Designing a nanobody against the hydrogenase maturation factor HypA

HypA is a bacterial protein that helps deliver nickel during the maturation of hydrogenases. The site considered here lies where its N-terminal helix meets a strand near the C-terminus, and it offers a hydrophobic patch bordered by polar and acidic side chains.

Target sequence: MHELSIVCSIVELAAEAAEGRSVRRVTIEIGALSGVEPQALAFCFPEVARGTSLENATLDIREVDAKARCDVCGTEFPTPDILSACPCGSRQFQRLRGEELNIKSIEVEEAA

Starting nanobody (VHH): EVQLVESGGGLVQAGGSLRLSCVASGITISNHRLAWYRQPPGNERDWVATIVLEVTVYADSVKGRFTVSRDNAKNTLYLQMNSLEPEDTATYYCWDKDNNIWGQGTLVTVSS

The predicted pose of the binder on its target:
Amino acid sequence: MHELSIVCSIVELAAEAAEGRSVRRVTIEIGALSGVEPQALAFCFPEVARGTSLENATLDIREVDAKARCDVCGTEFPTPDILSACPCGSRQFQRLRGEELNIKSIEVEEAA
Amino acid sequence: EVQLVESGGGLVQAGGSLRLSCVASGITISNHRLAWYRQPPGNERDWVATIVLEVTVYADSVKGRFTVSRDNAKNTLYLQMNSLEPEDTATYYCWDKDNNIWGQGTLVTVSS
Repeated sequence: MHELSIVCSIVELAAEAAEGRSVRRVTIEIGALSGVEPQALAFCFPEVARGTSLENATLDIREVDAKARCDVCGTEFPTPDILSACPCGSRQFQRLRGEELNIKSIEVEEAA
Repeated sequence: EVQLVESGGGLVQAGGSLRLSCVASGITISNHRLAWYRQPPGNERDWVATIVLEVTVYADSVKGRFTVSRDNAKNTLYLQMNSLEPEDTATYYCWDKDNNIWGQGTLVTVSS
């Protein structure tokens, strides 16, 4: 139930950021290498959001492809799994993206 | 005694990178709500980023450039700062929201 704890954290952070206002939409980014299953988060979200300012919110999940930059040749290349290497053959690289698990945006209902 | 100690600040050219560390002692921070704040010279503290469990949220001014992470084995919170701009010049503080404890700060200066 790792995803359940993650959804609890998302709801907590979003509710705090909303400052008592009802949340319309929460957009999160999930990297391909995060180890988090988007469908499991979406499944858990309604129950965790019940009774909070996110109860009627849409959870929008943006999946982020994994990419790195080679330390040898400087090429940016996709890294869909841990076995990926630069087209030049090097495994010496810096991670650019793919490990995200972050709230990208929170849309709130402005006062009626 | 509960204590947060930041380090890793310094002088860096625009476009450069730094990684800040915040080492906790007297507590285990793995379950804590933690944040980075910064105080530009002559200004108030500004929120930078928050992490709860694995979920992060960033101020708009740093999205895509800064990354928060934690290493539970080292009881340490990190802030990776890439593509630094002179406007990022500030004293950076870590904050444990659950204990309401601040670190002493580490100065980051970004020159043109």

Residues are numbered sequentially along each chain, without an antibody numbering scheme. All structures and outcomes below come from a predictive model, and binding has not been measured.

The starting nanobody engages HypA mainly through CDR2. Its Thr50, Val52 and Leu53 lie against the target helix, Val55 touches both helix and strand, and Thr56 and Val57 run along the strand. Binder Glu54 hydrogen bonds to target His2, while Arg33 of CDR1 and Lys97 of CDR3 form salt bridges with the helix. Each trial makes one or more swaps in the template, the best design so far, and is judged against it.

Trial 1. The double swap V52L/V55I is computed to be unfavorable. In the template, binder Val52 rests on target Ser9 and Leu13, and binder Val55 sits among target Ile6, Ser9, Ile10, Leu13, Leu101 and Ile103. Each swap adds a carbon to a side chain already in contact, so crowding is possible, but the variant has no reliable pose and the two effects cannot be separated here.

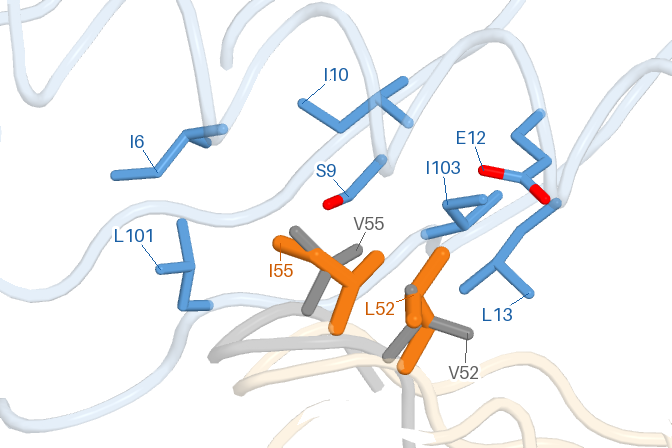
The V52L/V55I swaps, with old side chains in gray, new ones in orange and target residues, including Ser9, Leu13 and Ile103, in blue. The close-ups each come from a single predicted structure, whose polar contacts are dashed; the text follows the consensus of the predictions, so the two can differ.

Trial 2. With V52I, predicted binding is far weaker, and the nanobody can no longer be placed with confidence. Isoleucine keeps valine's branch at the beta carbon, next to the backbone, and lengthens one arm. That shape may fit poorly against Ser9 and Leu13 of the target helix.

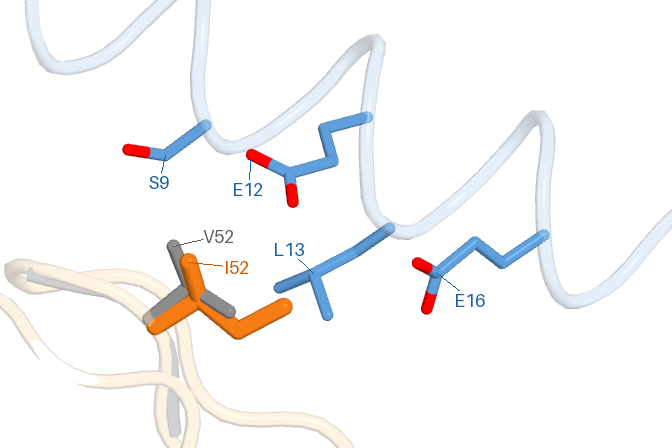
V52I laid onto the template's pose, beside target Ser9, Glu12, Leu13 and Glu16.

Trial 3. The pair V55Q/T56R is strongly disfavored by the calculation. Glutamine brings a polar amide to the largely hydrophobic surroundings of binder Val55. Arginine adds length and charge at binder Thr56, whose backbone pairs with that of target Leu101 and Ile103. Burying the amide is a plausible cost, although no dependable complex emerges and either swap could be responsible.

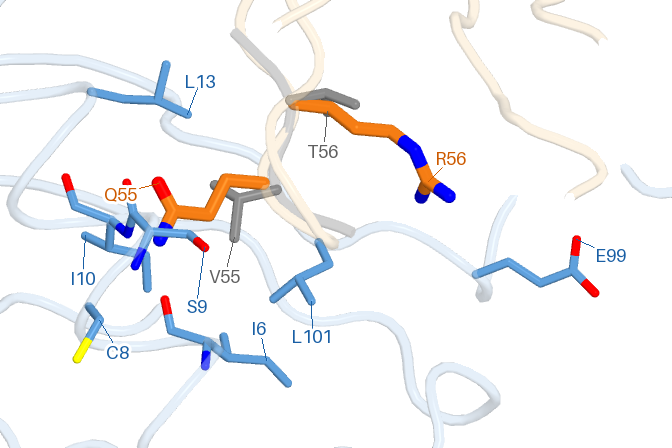
V55Q/T56R superimposed on the template's pose, with target residues including Ile10, Leu13, Glu99 and Leu101.

Trial 4. R33M, in CDR1, gives weaker predicted binding. Binder Arg33 forms salt bridges with target Glu12 and Glu16, which the long but uncharged methionine cannot do. The variant's pose is uncertain, but a reasonable inference is that this acidic part of the helix prefers a polar partner.

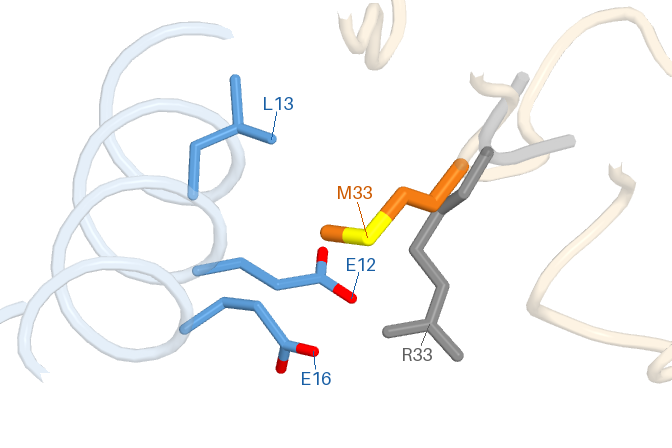
R33M beside target Glu12, Leu13 and Glu16.

Trial 5. The swap E54F is computed to be unfavorable. The hydrogen bond from binder Glu54 to target His2 disappears, and the phenylalanine only grazes target Leu101. Next door, binder Val55 loses its contact with target Ile6. Neither loss is necessarily the cause, but the bulky ring may disturb the local fit while gaining almost no packing of its own.

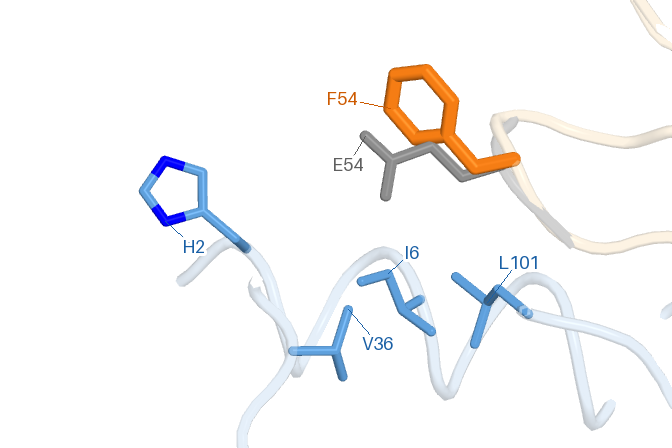
E54F with target His2, Ile6, Val36 and Leu101.

Trial 6. For V55A/Y58F, predicted binding is much weaker. Alanine lacks the two methyl groups with which binder Val55 reaches the target's helix and strand, whereas phenylalanine removes only a hydroxyl from binder Tyr58, a CDR2 residue that just brushes target Asn102. Lost packing at position 55 seems the likelier cause, though the swaps are not separated and the model finds no convincing pose.

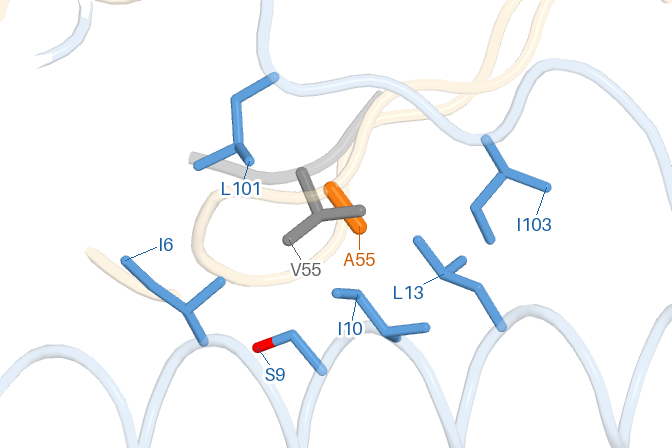
V55A laid onto the template's pose, among target Ile6, Ser9, Ile10, Leu13, Leu101 and Ile103.

Trial 7. V55I on its own is heavily disfavored by the calculation, and the binding pose becomes uncertain. Isoleucine preserves the hydrophobic character of binder Val55, so size is the probable difficulty: the space between the target's helix and strand may have no room for another carbon. This swap could also account for the result of trial 1.

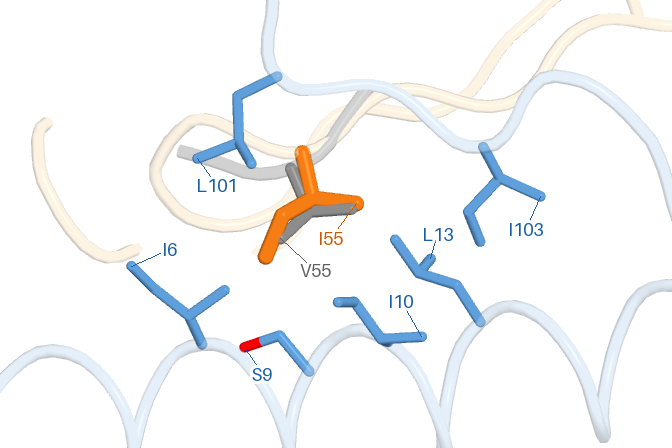
V55I among target Ile6, Ser9, Ile10, Leu13, Leu101 and Ile103.

Trial 8. V52L on its own is computed to be favorable. Binder Leu52 keeps the contacts with target Ser9 and Leu13 and extends to target Glu12. Leucine and isoleucine are isomers, so the contrast with trial 2 points to shape: branching one carbon farther from the backbone appears to let the side chain lie along the helix. Trial 1 therefore concealed a useful swap by pairing it with a harmful one. V52L enters the template.

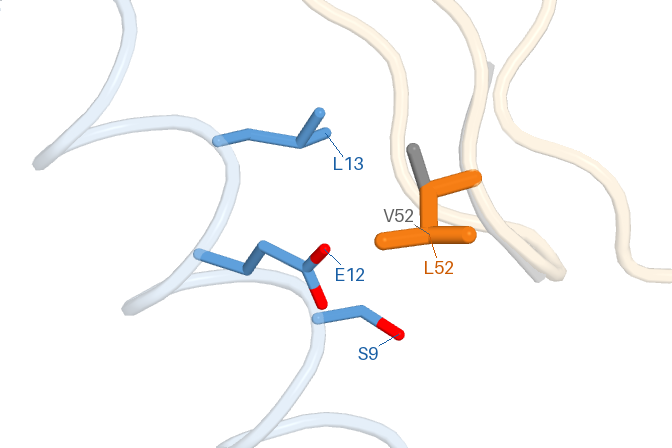
V52L against target Ser9, Glu12 and Leu13.

Trial 9. T56G leaves predicted binding about the same. Binder Gly56 makes the same backbone hydrogen bonds to target Leu101 and Ile103 as threonine does. Because this pairing uses main-chain atoms, the threonine side chain seems to contribute little. With nothing gained, the template keeps Thr56.

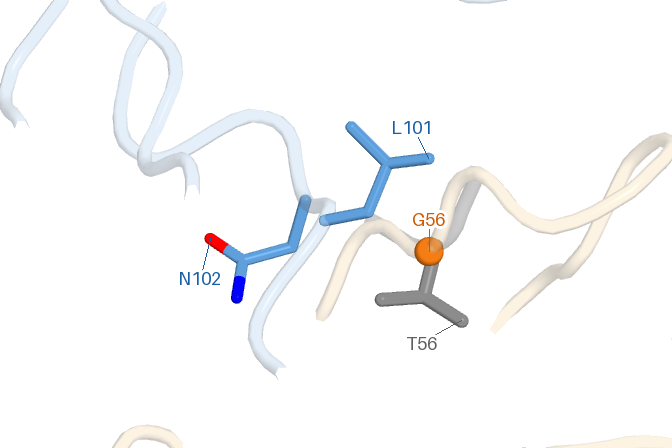
T56G alongside target Leu101 and Asn102.

Trial 10. The pair R33N/L53N is favored by the calculation. Binder Arg33 gives up its packing against target Glu12, Leu13 and Glu16, along with its salt bridges, and the shorter Asn33 hydrogen bonds to Glu16. In CDR2, the contact between binder Leu53 and target Ser5 gives way to a hydrogen bond from Asn53 to target Ser9. Compact amides may suit this polar face of the helix, although neither swap can be credited alone. Both are carried forward.

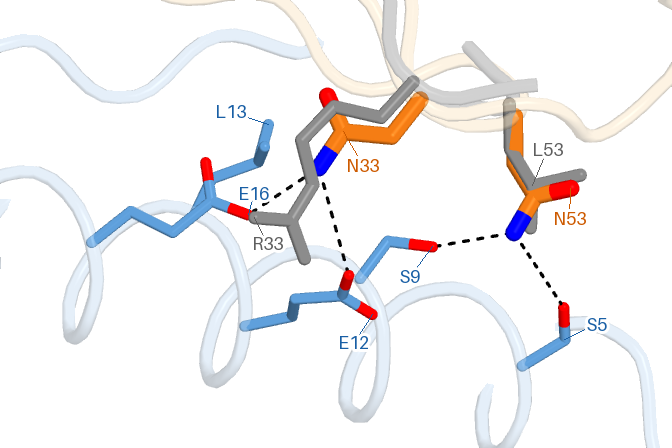
R33N/L53N with target Ser5, Ser9, Glu12, Leu13 and Glu16.

Trial 11. With N33L, predicted binding is far weaker. Binder Leu33 touches target Leu13 but cannot make asparagine's hydrogen bond to target Glu16. The two side chains have similar shapes, which makes polarity the likely difference. As with methionine in trial 4, a nonpolar group seems a poor neighbor for the target's glutamates.

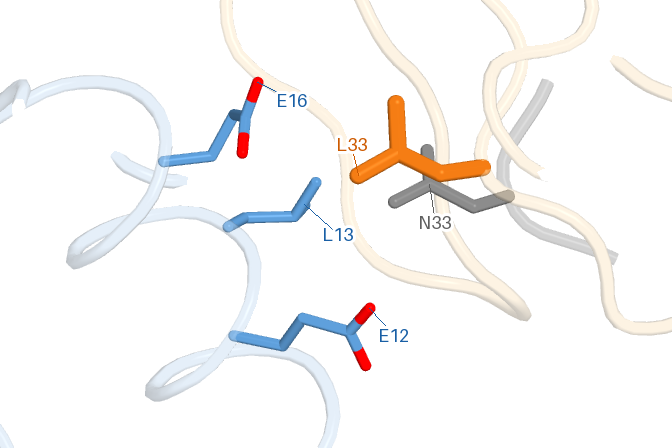
N33L near target Glu12, Leu13 and Glu16.

Trial 12. V55P is computed to be highly unfavorable, and no trustworthy pose is found. In the current template, binder Val55 fits against target Ser9, Ile10, Leu13, Leu101 and Ile103. Proline's ring would fill that space differently, and it restricts the backbone immediately before binder Thr56. It may therefore upset both the packing and the strand pairing.

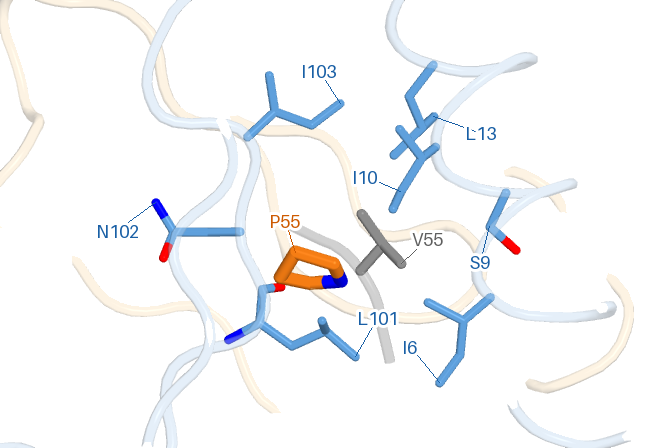
V55P overlaid on the template's pose, with target residues including Ile10, Leu13, Leu101 and Ile103.

Trial 13. The combination V55T/T56E is strongly disfavored by the calculation. Threonine nearly matches valine in shape but would put a hydroxyl into the target's hydrophobic patch, while glutamate adds a negative charge where the binder pairs with target Leu101 and Ile103. Either could be costly, and the modelled complex is too uncertain to distinguish them.

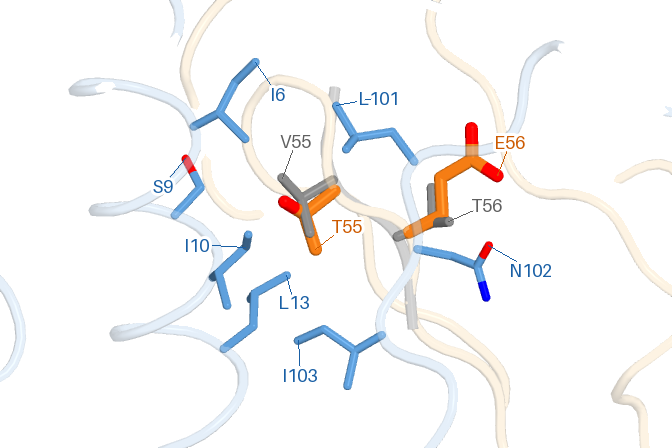
V55T/T56E laid onto the template's pose, with target residues including Ile10, Leu13, Leu101, Asn102 and Ile103.

Trial 14. V57M gives stronger predicted binding. Binder Val57 touches only Ile103 on the target strand, whereas Met57 retains that contact and reaches Leu13 and Ala17 on the target helix. The longer, flexible side chain appears to cover hydrophobic surface that valine leaves unused. V57M joins the template.

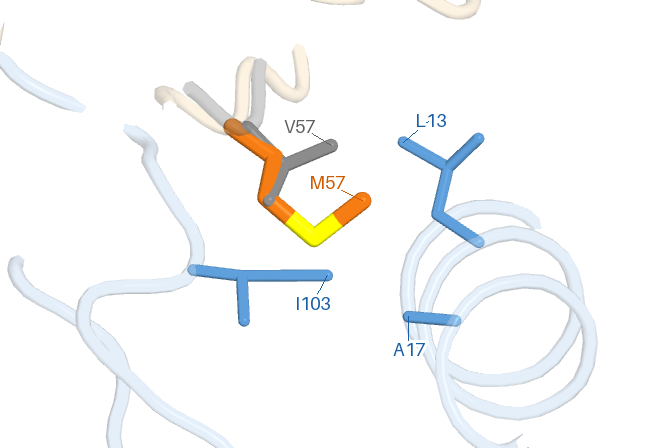
V57M with target Leu13, Ala17 and Ile103.

Trial 15. E54S is computed to be roughly neutral. Binder Ser54 lacks the hydrogen bond to target His2 and makes only glancing contact with target Leu101. The bond thus seems dispensable, which suggests that the penalty in trial 5 comes from the phenylalanine itself. Glu54 stays in the template.

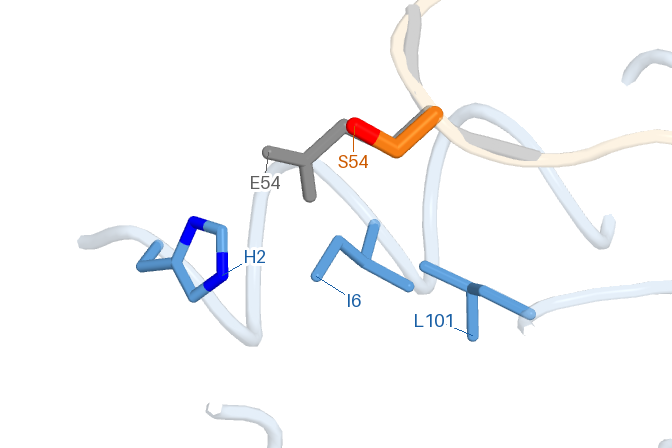
E54S near target His2, Ile6 and Leu101.

Trial 16. For N33V/T56E, predicted binding is much weaker, and the nanobody has no well-defined placement. Valine cannot reproduce the hydrogen bond from binder Asn33 to target Glu16, in keeping with the other nonpolar swaps there. However, glutamate at binder position 56 also appears in trial 13 and is never tested alone, so it may share the responsibility.

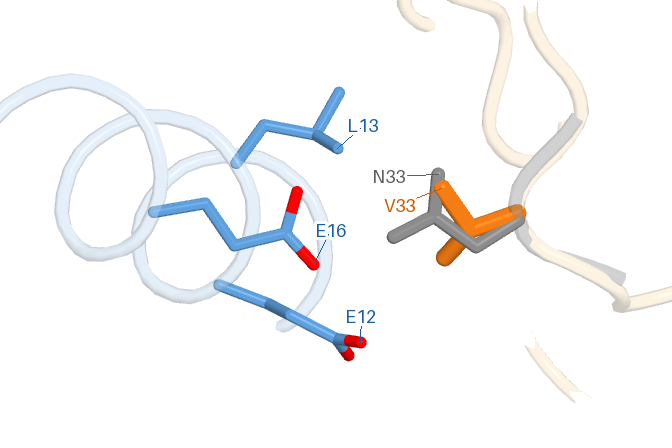
N33V superimposed on the template's pose, beside target Glu12, Leu13 and Glu16.

The best design overall is the template from trial 14, which carries R33N/V52L/L53N/V57M. Its predicted binding is far stronger than that of the starting nanobody, and its interface is modelled with confidence.

Final nanobody: EVQLVESGGGLVQAGGSLRLSCVASGITISNHNLAWYRQPPGNERDWVATILNEVTMYADSVKGRFTVSRDNAKNTLYLQMNSLEPEDTATYYCWDKDNNIWGQGTLVTVSS

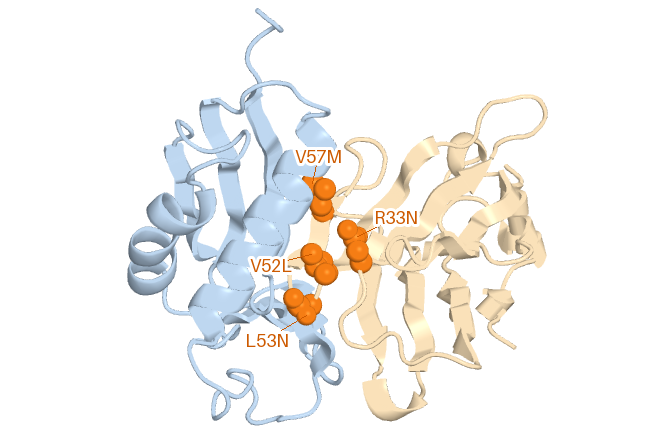
The whole final complex, with HypA in pale blue, the nanobody in pale orange and the side chains that differ from the start as orange spheres.

Against this site on HypA, the predictions favor a CDR2 that pairs its backbone with the target strand and covers the adjoining hydrophobic patch with closely fitted side chains. Binder position 55 is central and is best left as valine, since every variant that replaces it is disfavored. Around it, the calculation prefers leucine at 52, lying along the helix, and methionine at 57, spanning helix and strand. Binder position 56 works through its backbone and accepts threonine or glycine, while 54 accepts glutamate or serine.

At the polar border, the predictions favor asparagines at binder positions 33 and 53, introduced together, which hydrogen bond to target Glu16 and Ser9. Other contacts persist but are untested: binder Thr50 against target Leu13, framework Lys63 with the backbone of target Lys104, and the salt bridge from binder Lys97 to target Glu16. Binder Asp98 lies near the like-charged target Glu12, a possible repulsion that is also unexplored. The swaps to avoid in the binder are nonpolar residues at 33, isoleucine at 52, a bulky ring at 54 and changes at 55, even to isoleucine. Charged residues at 56 call for caution, as they appear only in disfavored pairs.